The target was holo-[acyl-carrier-protein] synthase from Nitrobacteraceae, possibly a single domain of it: MMVLGHGVDLVDVESIRRWIEDPRDPLVSRCFNAEEITEIGEGSDRVERLAGRFAAKEAVLKALGTGYGAGISFKDVVVRRNAGCPPEVVLRGGAASAAAAMGVIDWKLSISHAGGMSIASAIALGVPPQSAHPAEGPR

The starting binder was a nanobody: QVQLVESGGGLVQPGGSLRLSCAASRSLSSFLYMGWYRQAPGKERESVASHIGEDDIEYADSVKGRFTISRDNAKNTVYLQMNSLKPEDTAVYYCTTIDSATLERSWGQGTQVTVSS

The predicted pose of the binder on its target:
Amino acid sequence: MMVLGHGVDLVDVESIRRWIEDPRDPLVSRCFNAEEITEIGEGSDRVERLAGRFAAKEAVLKALGTGYGAGISFKDVVVRRNAGCPPEVVLRGGAASAAAAMGVIDWKLSISHAGGMSIASAIALGVPPQSAHPAEGPR
Amino acid sequence: QVQLVESGGGLVQPGGSLRLSCAASRSLSSFLYMGWYRQAPGKERESVASHIGEDDIEYADSVKGRFTISRDNAKNTVYLQMNSLKPEDTAVYYCTTIDSATLERSWGQGTQVTVSS
């Protein structure tokens, strides 16, 4: 198992605050699925949690090397966080297809907040198709 | 700072068509979001049509089937084709972008579309 990609993204929490303070702007609902919004919930740190999740989505897309094109939606990258657990990545749609094409089978994701910023690091792990020659894998 | 230059607005009869253009001063690939909003007199600004990235396109229900957003990456231009126009489409139409790296939003100055019976 090898590192197939690494992405890092830094997000200004104030930029996210400006998005959510305009109730006529649908960007939160365009970038996050309803279940993600529900999981983030309400509270004084909601904006920071949104910023961290956005940074994570960006970091994953950078690790895939695809950007926003080729049928990849921001909602295709789902970030989940259970209390006391590291954040997890679940890919859907075009992002899942791109990851599969690279040979990605696992992700390591870390999110941190300080000084009005959120940062995320995403590492794609797996076996590249070219180096996945079948001489070695147990089934 | 990105500059957004809109054109194509005007006065049109109900049932008519207009095509709006928004030329950006940078490559369209540098934007997370590019799209069109409108604001009618006495109403709140609303999203009309947009791209997130290249292929994620959404339309407001009120324009679905009548309006088409498209892009020309070589010309750094986004278009809004508006067909079967109705008086309720009368509004100032704004081009807007969000930079993918800085998350800064930019707006054009707007172009008036008036659908008059």

The site combined a hydrophobic patch (Trp19, Leu27, Phe54, Phe74), charged residues including Asp25 and Arg30, and a loop running from Thr66 to Ser73. Residues are numbered sequentially along each chain, not by an antibody scheme. All structures and binding outcomes here are predictions, with no affinity measurements behind them. Each step was compared with the baseline, the best design up to that point.

## Step 1: Glu54Ser

Glu54Ser, in CDR2, was predicted to be tolerated. Glutamate had made a backbone-to-backbone hydrogen bond with target Tyr68, and serine also bonded to that backbone, suggesting that the acid was dispensable. With no gain, the baseline stayed.

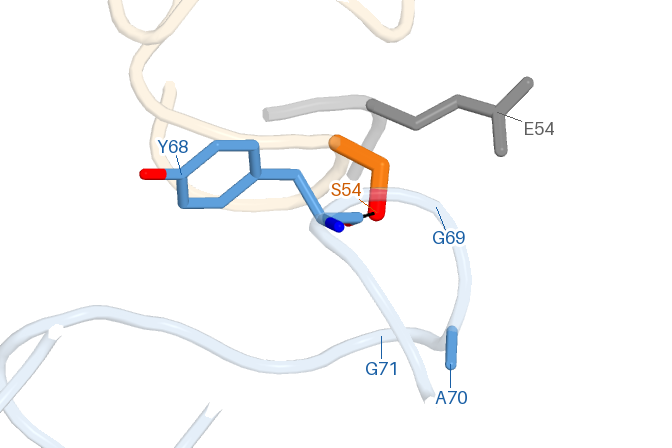
Glu54Ser beside target Tyr68 and Gly69, with the old side chain gray, the new one orange and target residues blue. Throughout, dashed lines are the polar contacts of just the one model drawn; the text follows the consensus of the predictions, so the two can differ.

## Step 2: Leu103Phe

Predicted affinity fell with Leu103Phe, in CDR3. Leucine had rested against target Ser15, Trp19 and Phe54. Phenylalanine exchanged Ser15 for Val11 and Ile16 and added a backbone hydrogen bond to Trp19. These contacts did not explain the loss, though the rigid ring may have fitted less comfortably.

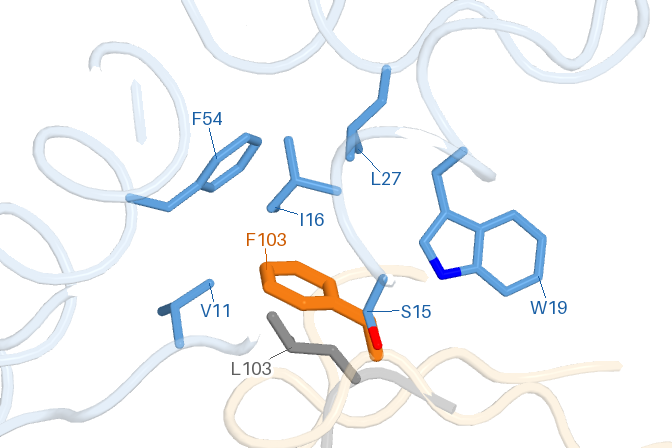
Leu103Phe among target Val11, Ser15, Ile16, Trp19 and Phe54.

## Step 3: Gly53Arg

Gly53Arg, in CDR2, was predicted to improve binding. Glycine had only grazed target Tyr68, whereas arginine formed a salt bridge with target Glu58 and lay against Phe74. Its long aliphatic stem and charged tip apparently suited this mixed surface, outweighing binder Leu32's lost contact with Tyr68. This design became the baseline.

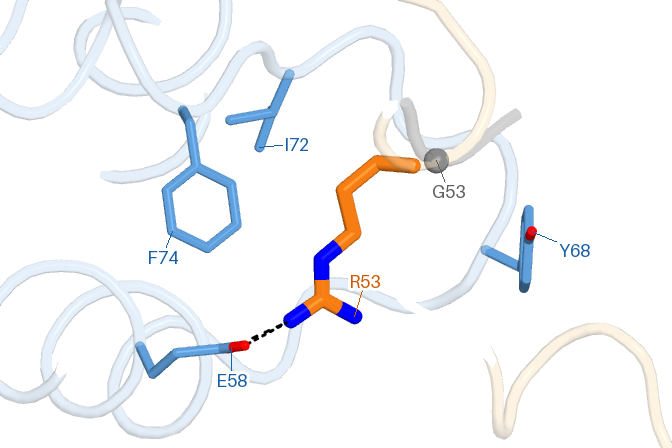
Gly53Arg with target Glu58, Tyr68, Ile72 and Phe74.

## Step 4: Ser50Ala and Leu103Thr

Together, Ser50Ala in CDR2 and Leu103Thr in CDR3 were predicted to be severely damaging. No reliable bound arrangement emerged. Alanine lacked the hydroxyl with which to bond target Arg30, and threonine offered less hydrophobic surface to Trp19 and Phe54. Either change could have been responsible.

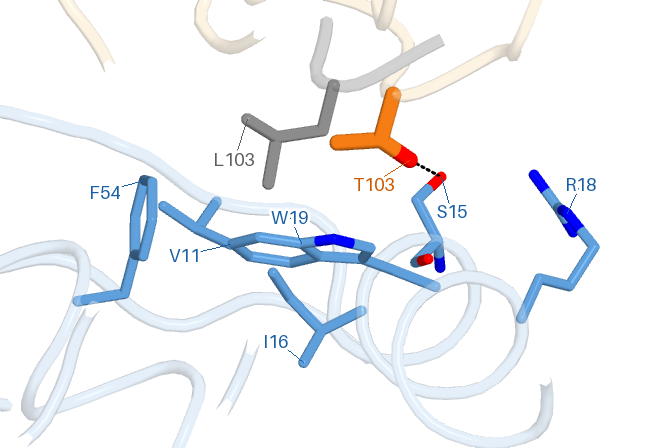
Leu103Thr with target Ser15, Ile16, Trp19 and Phe54.

## Step 5: Tyr33Pro

The CDR1 edit Tyr33Pro ranked far lower. Tyrosine had leaned on target Leu27; with proline, the binder could not be placed with confidence. Proline removes both the aromatic ring and a backbone NH, so it may have disturbed the binder's own structure as well.

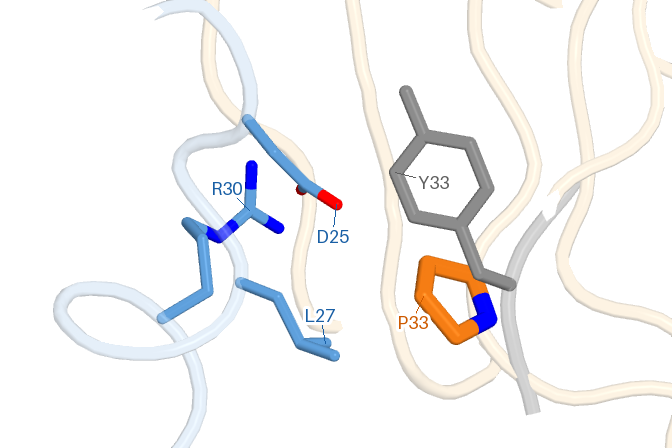
Tyr33Pro near target Asp25, Leu27 and Arg30.

## Step 6: Asp56Lys

Asp56Lys, in CDR2, was expected to hurt binding. The backbone hydrogen bond to target Arg30 survived, but the salt bridge to it disappeared. Turning an attractive charge into a repulsive one was the likely cost.

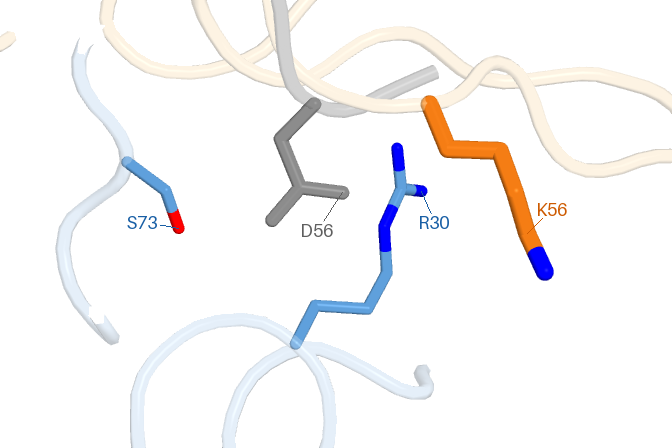
Asp56Lys beside target Arg30 and Ser73.

## Step 7: Leu32Phe and Glu58Arg

Predicted affinity rose with Leu32Phe in CDR1 and Glu58Arg in CDR2, and both entered the baseline. Phenylalanine kept leucine's contacts with target Trp19, Phe54 and Phe74 and also reached Cys31. Arg58 gave up glutamate's salt bridge to target Arg30 but lay along that residue and Pro26.

Elsewhere, binder Ser50 gained a hydrogen bond to target Asp25 and Ile52 met Leu27, while binder Arg105 lost its salt bridge to Asp25. Fuller packing plausibly compensated for the lost ion pairs, but neither edit was tried alone.

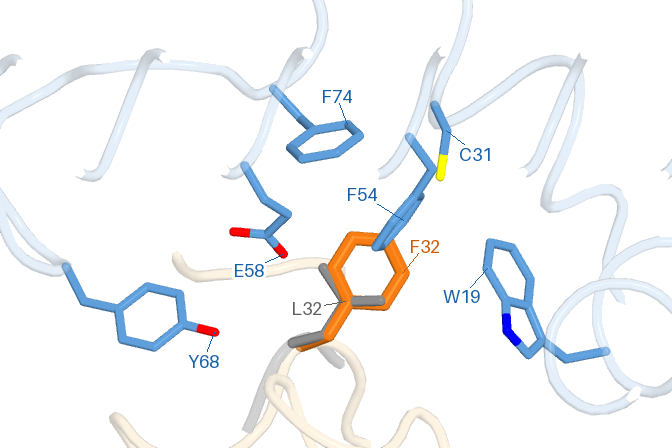
Leu32Phe among target Trp19, Cys31, Phe54 and Phe74.

## Step 8: Ser50Arg

Ser50Arg was predicted to impair binding greatly. Serine had hydrogen-bonded to target Asp25 and Arg30, and its replacement left no credible model of the complex. Arginine was probably too bulky here, and its charge may have opposed Arg30.

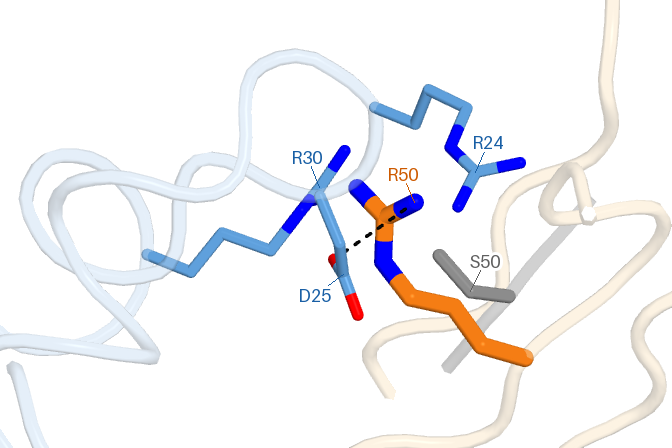
Ser50Arg near target Arg24, Asp25 and Arg30.

## Step 9: Ala101Leu

Ala101Leu, in CDR3, ranked lower. Both alanine and leucine merely brushed target Leu10, so the added bulk bought no real packing. The contacts offered no reason for the decline.

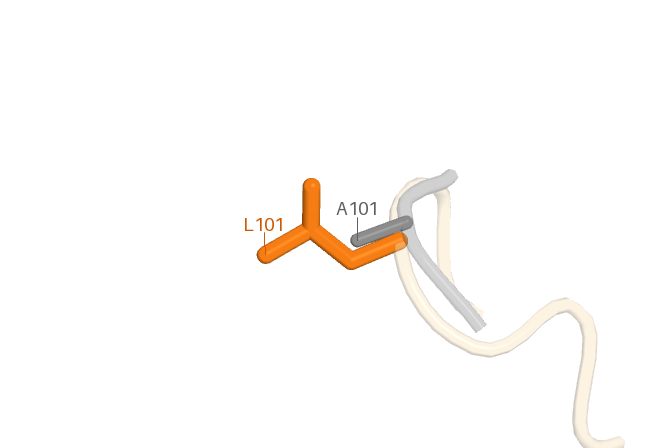
Ala101Leu, with no target residue close enough to be drawn.

## Step 10: Arg105Lys

Predicted affinity hardly moved with Arg105Lys, in CDR3. Arginine had been only loosely associated with target Trp19 and Leu27, while lysine formed a salt bridge with Asp22. Exposed ion pairs often yield little because water competes for them, which may have applied here. Arginine was retained.

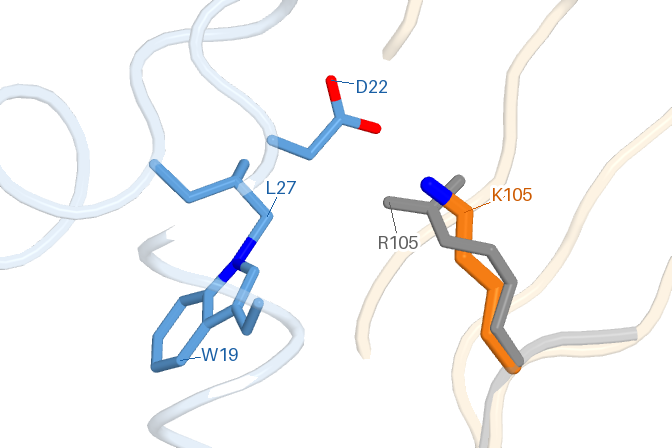
Arg105Lys near target Trp19, Asp22 and Leu27.

## Step 11: Ser29Phe and Ser50Tyr

Combining Ser29Phe in CDR1 with Ser50Tyr was expected to hurt badly. Position 29 lost its hold on target Tyr68. Tyr50 still hydrogen-bonded to target Arg30 but not to Asp25, binder Asp56 lost its bonds to Arg30, and framework Arg45 came near the like charge of target Arg24. The larger rings may have displaced the binder, although their separate effects were unresolved.

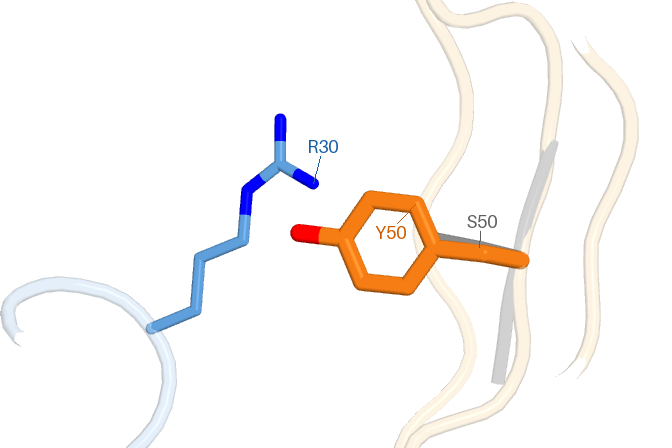
Ser50Tyr beside target Arg30, with the old binder laid onto the new pose.

## Step 12: Ser50Ala and Leu103Phe

Ser50Ala paired with Leu103Phe ranked far lower and yielded no trustworthy binding geometry. Serine's bonds to target Asp25 and Arg30 and leucine's fit against Ile16, Trp19 and Phe54 were both at stake. Leu103Phe alone had cost less on an earlier baseline, hinting that losing the serine hydroxyl added to the damage.

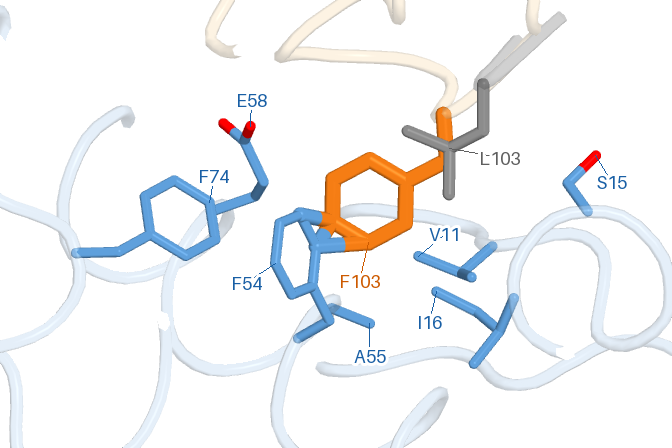
Leu103Phe with target Val11, Ile16, Phe54 and Phe74.

## Step 13: Tyr33Asp

Predicted affinity fell sharply with Tyr33Asp. Tyrosine had covered target Asp25 and Leu27 and hydrogen-bonded to Asp25. Aspartate scarcely reached Leu27 or Arg30, and binder Ser50 also lost its bond to Asp25. Charge repulsion may have contributed, but the loss of the ring was what this edit shared with Tyr33Pro.

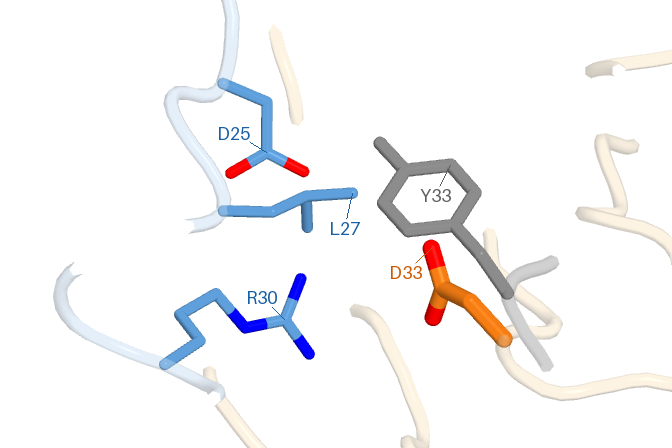
Tyr33Asp near target Asp25, Leu27 and Arg30.

## Step 14: Phe31Leu and Thr102Asn

Phe31Leu in CDR1 and Thr102Asn in CDR3 were predicted to be tolerated, without displacing the baseline. Position 31 went from no stable contact to a glancing one with target Tyr68, and position 102 stayed at the fringe of Ser15. Both seemed too peripheral to matter much.

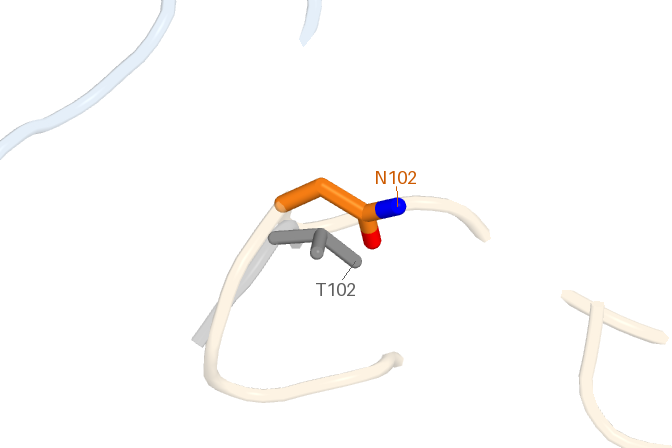
Thr102Asn, with no target residue near enough to be shown.

## Step 15: His51Gly and Glu54Leu

The CDR2 edits His51Gly and Glu54Leu were predicted to be advantageous and were carried forward. Position 51 remained marginal to target Arg30. Leucine kept glutamate's packing against target Tyr68, a natural partner for a nonpolar side chain, but lost its hydrogen bond to the Gly69 backbone.

Binder Arg53 and Asp55 now bonded to that backbone instead, while Asp56 lost its salt bridge to Arg30 and Ser50 its bond to Asp25. CDR2 may have settled more closely onto the target loop, though neither edit could be credited individually.

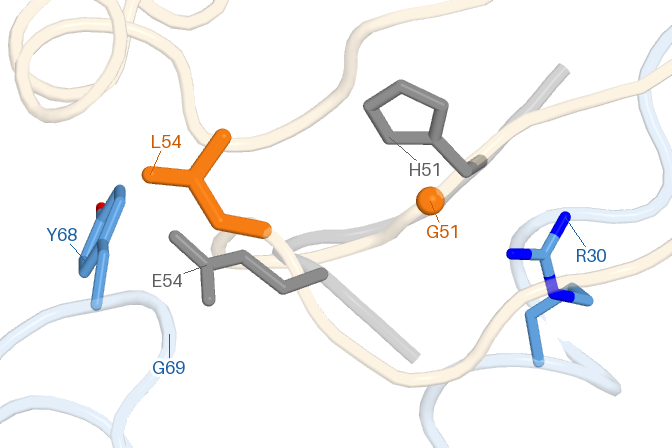
Glu54Leu and His51Gly with target Arg30, Tyr68 and Gly69.

## Step 16: Asp55Gly and Ile57Thr

Asp55Gly with Ile57Thr, both in CDR2, was predicted to impair binding. Aspartate had hydrogen-bonded to the backbone of target Gly69, Ala70 and Gly71; glycine made no lasting contact. Binder Asp56 also let go of Ser73 and Phe74, while Thr57 only skimmed Arg30. Despite some gains elsewhere, losing the grip on the loop was the likeliest cause, although Asp55Gly was not isolated.

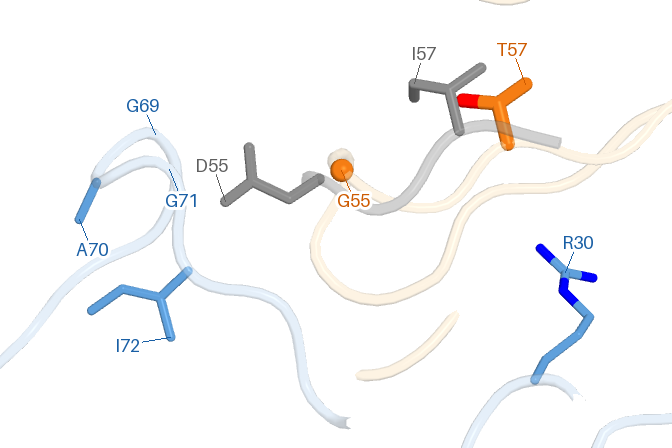
Asp55Gly and Ile57Thr with target Arg30, Gly69, Ala70 and Gly71.

## The final design and the target's preferences

The best design came from step 15 and carried Leu32Phe, His51Gly, Gly53Arg, Glu54Leu and Glu58Arg. It ranked far higher than the start, with a confidently modelled interface.

Its sequence was: QVQLVESGGGLVQPGGSLRLSCAASRSLSSFFYMGWYRQAPGKERESVASGIRLDDIRYADSVKGRFTISRDNAKNTVYLQMNSLKPEDTAVYYCTTIDSATLERSWGQGTQVTVSS

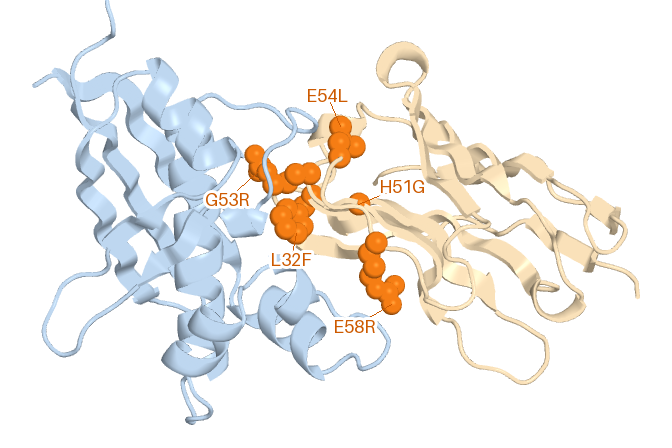
The final complex, with the target pale blue, the binder pale orange and side chains that differ from the start as orange spheres.

The predictions favored hydrophobic cover for target Trp19 and Phe54, supplied by binder Phe32 and Leu103, with leucine preferred to phenylalanine at 103. They also favored tyrosine at binder position 33, against target Leu27, and a small hydrogen-bonding serine at 50, beside Arg30. Arginine at 53, reaching target Glu58 and Phe74, was the only edit predicted to help on its own. Along the target loop, the preferred design placed Leu54 against Tyr68 and used Asp55 and Asp56 to bond to the stretch from Gly69 to Phe74.

The predictions argued against replacing Tyr33 or Ser50, putting lysine at 56, enlarging Ala101 to leucine or stripping the side chain from 55, although some of that evidence came from paired edits. Binder positions 31, 102 and 105 accepted the substitutions tried. Individual salt bridges could be given up, as they were to target Arg30, in designs that gained packing or backbone hydrogen bonds elsewhere.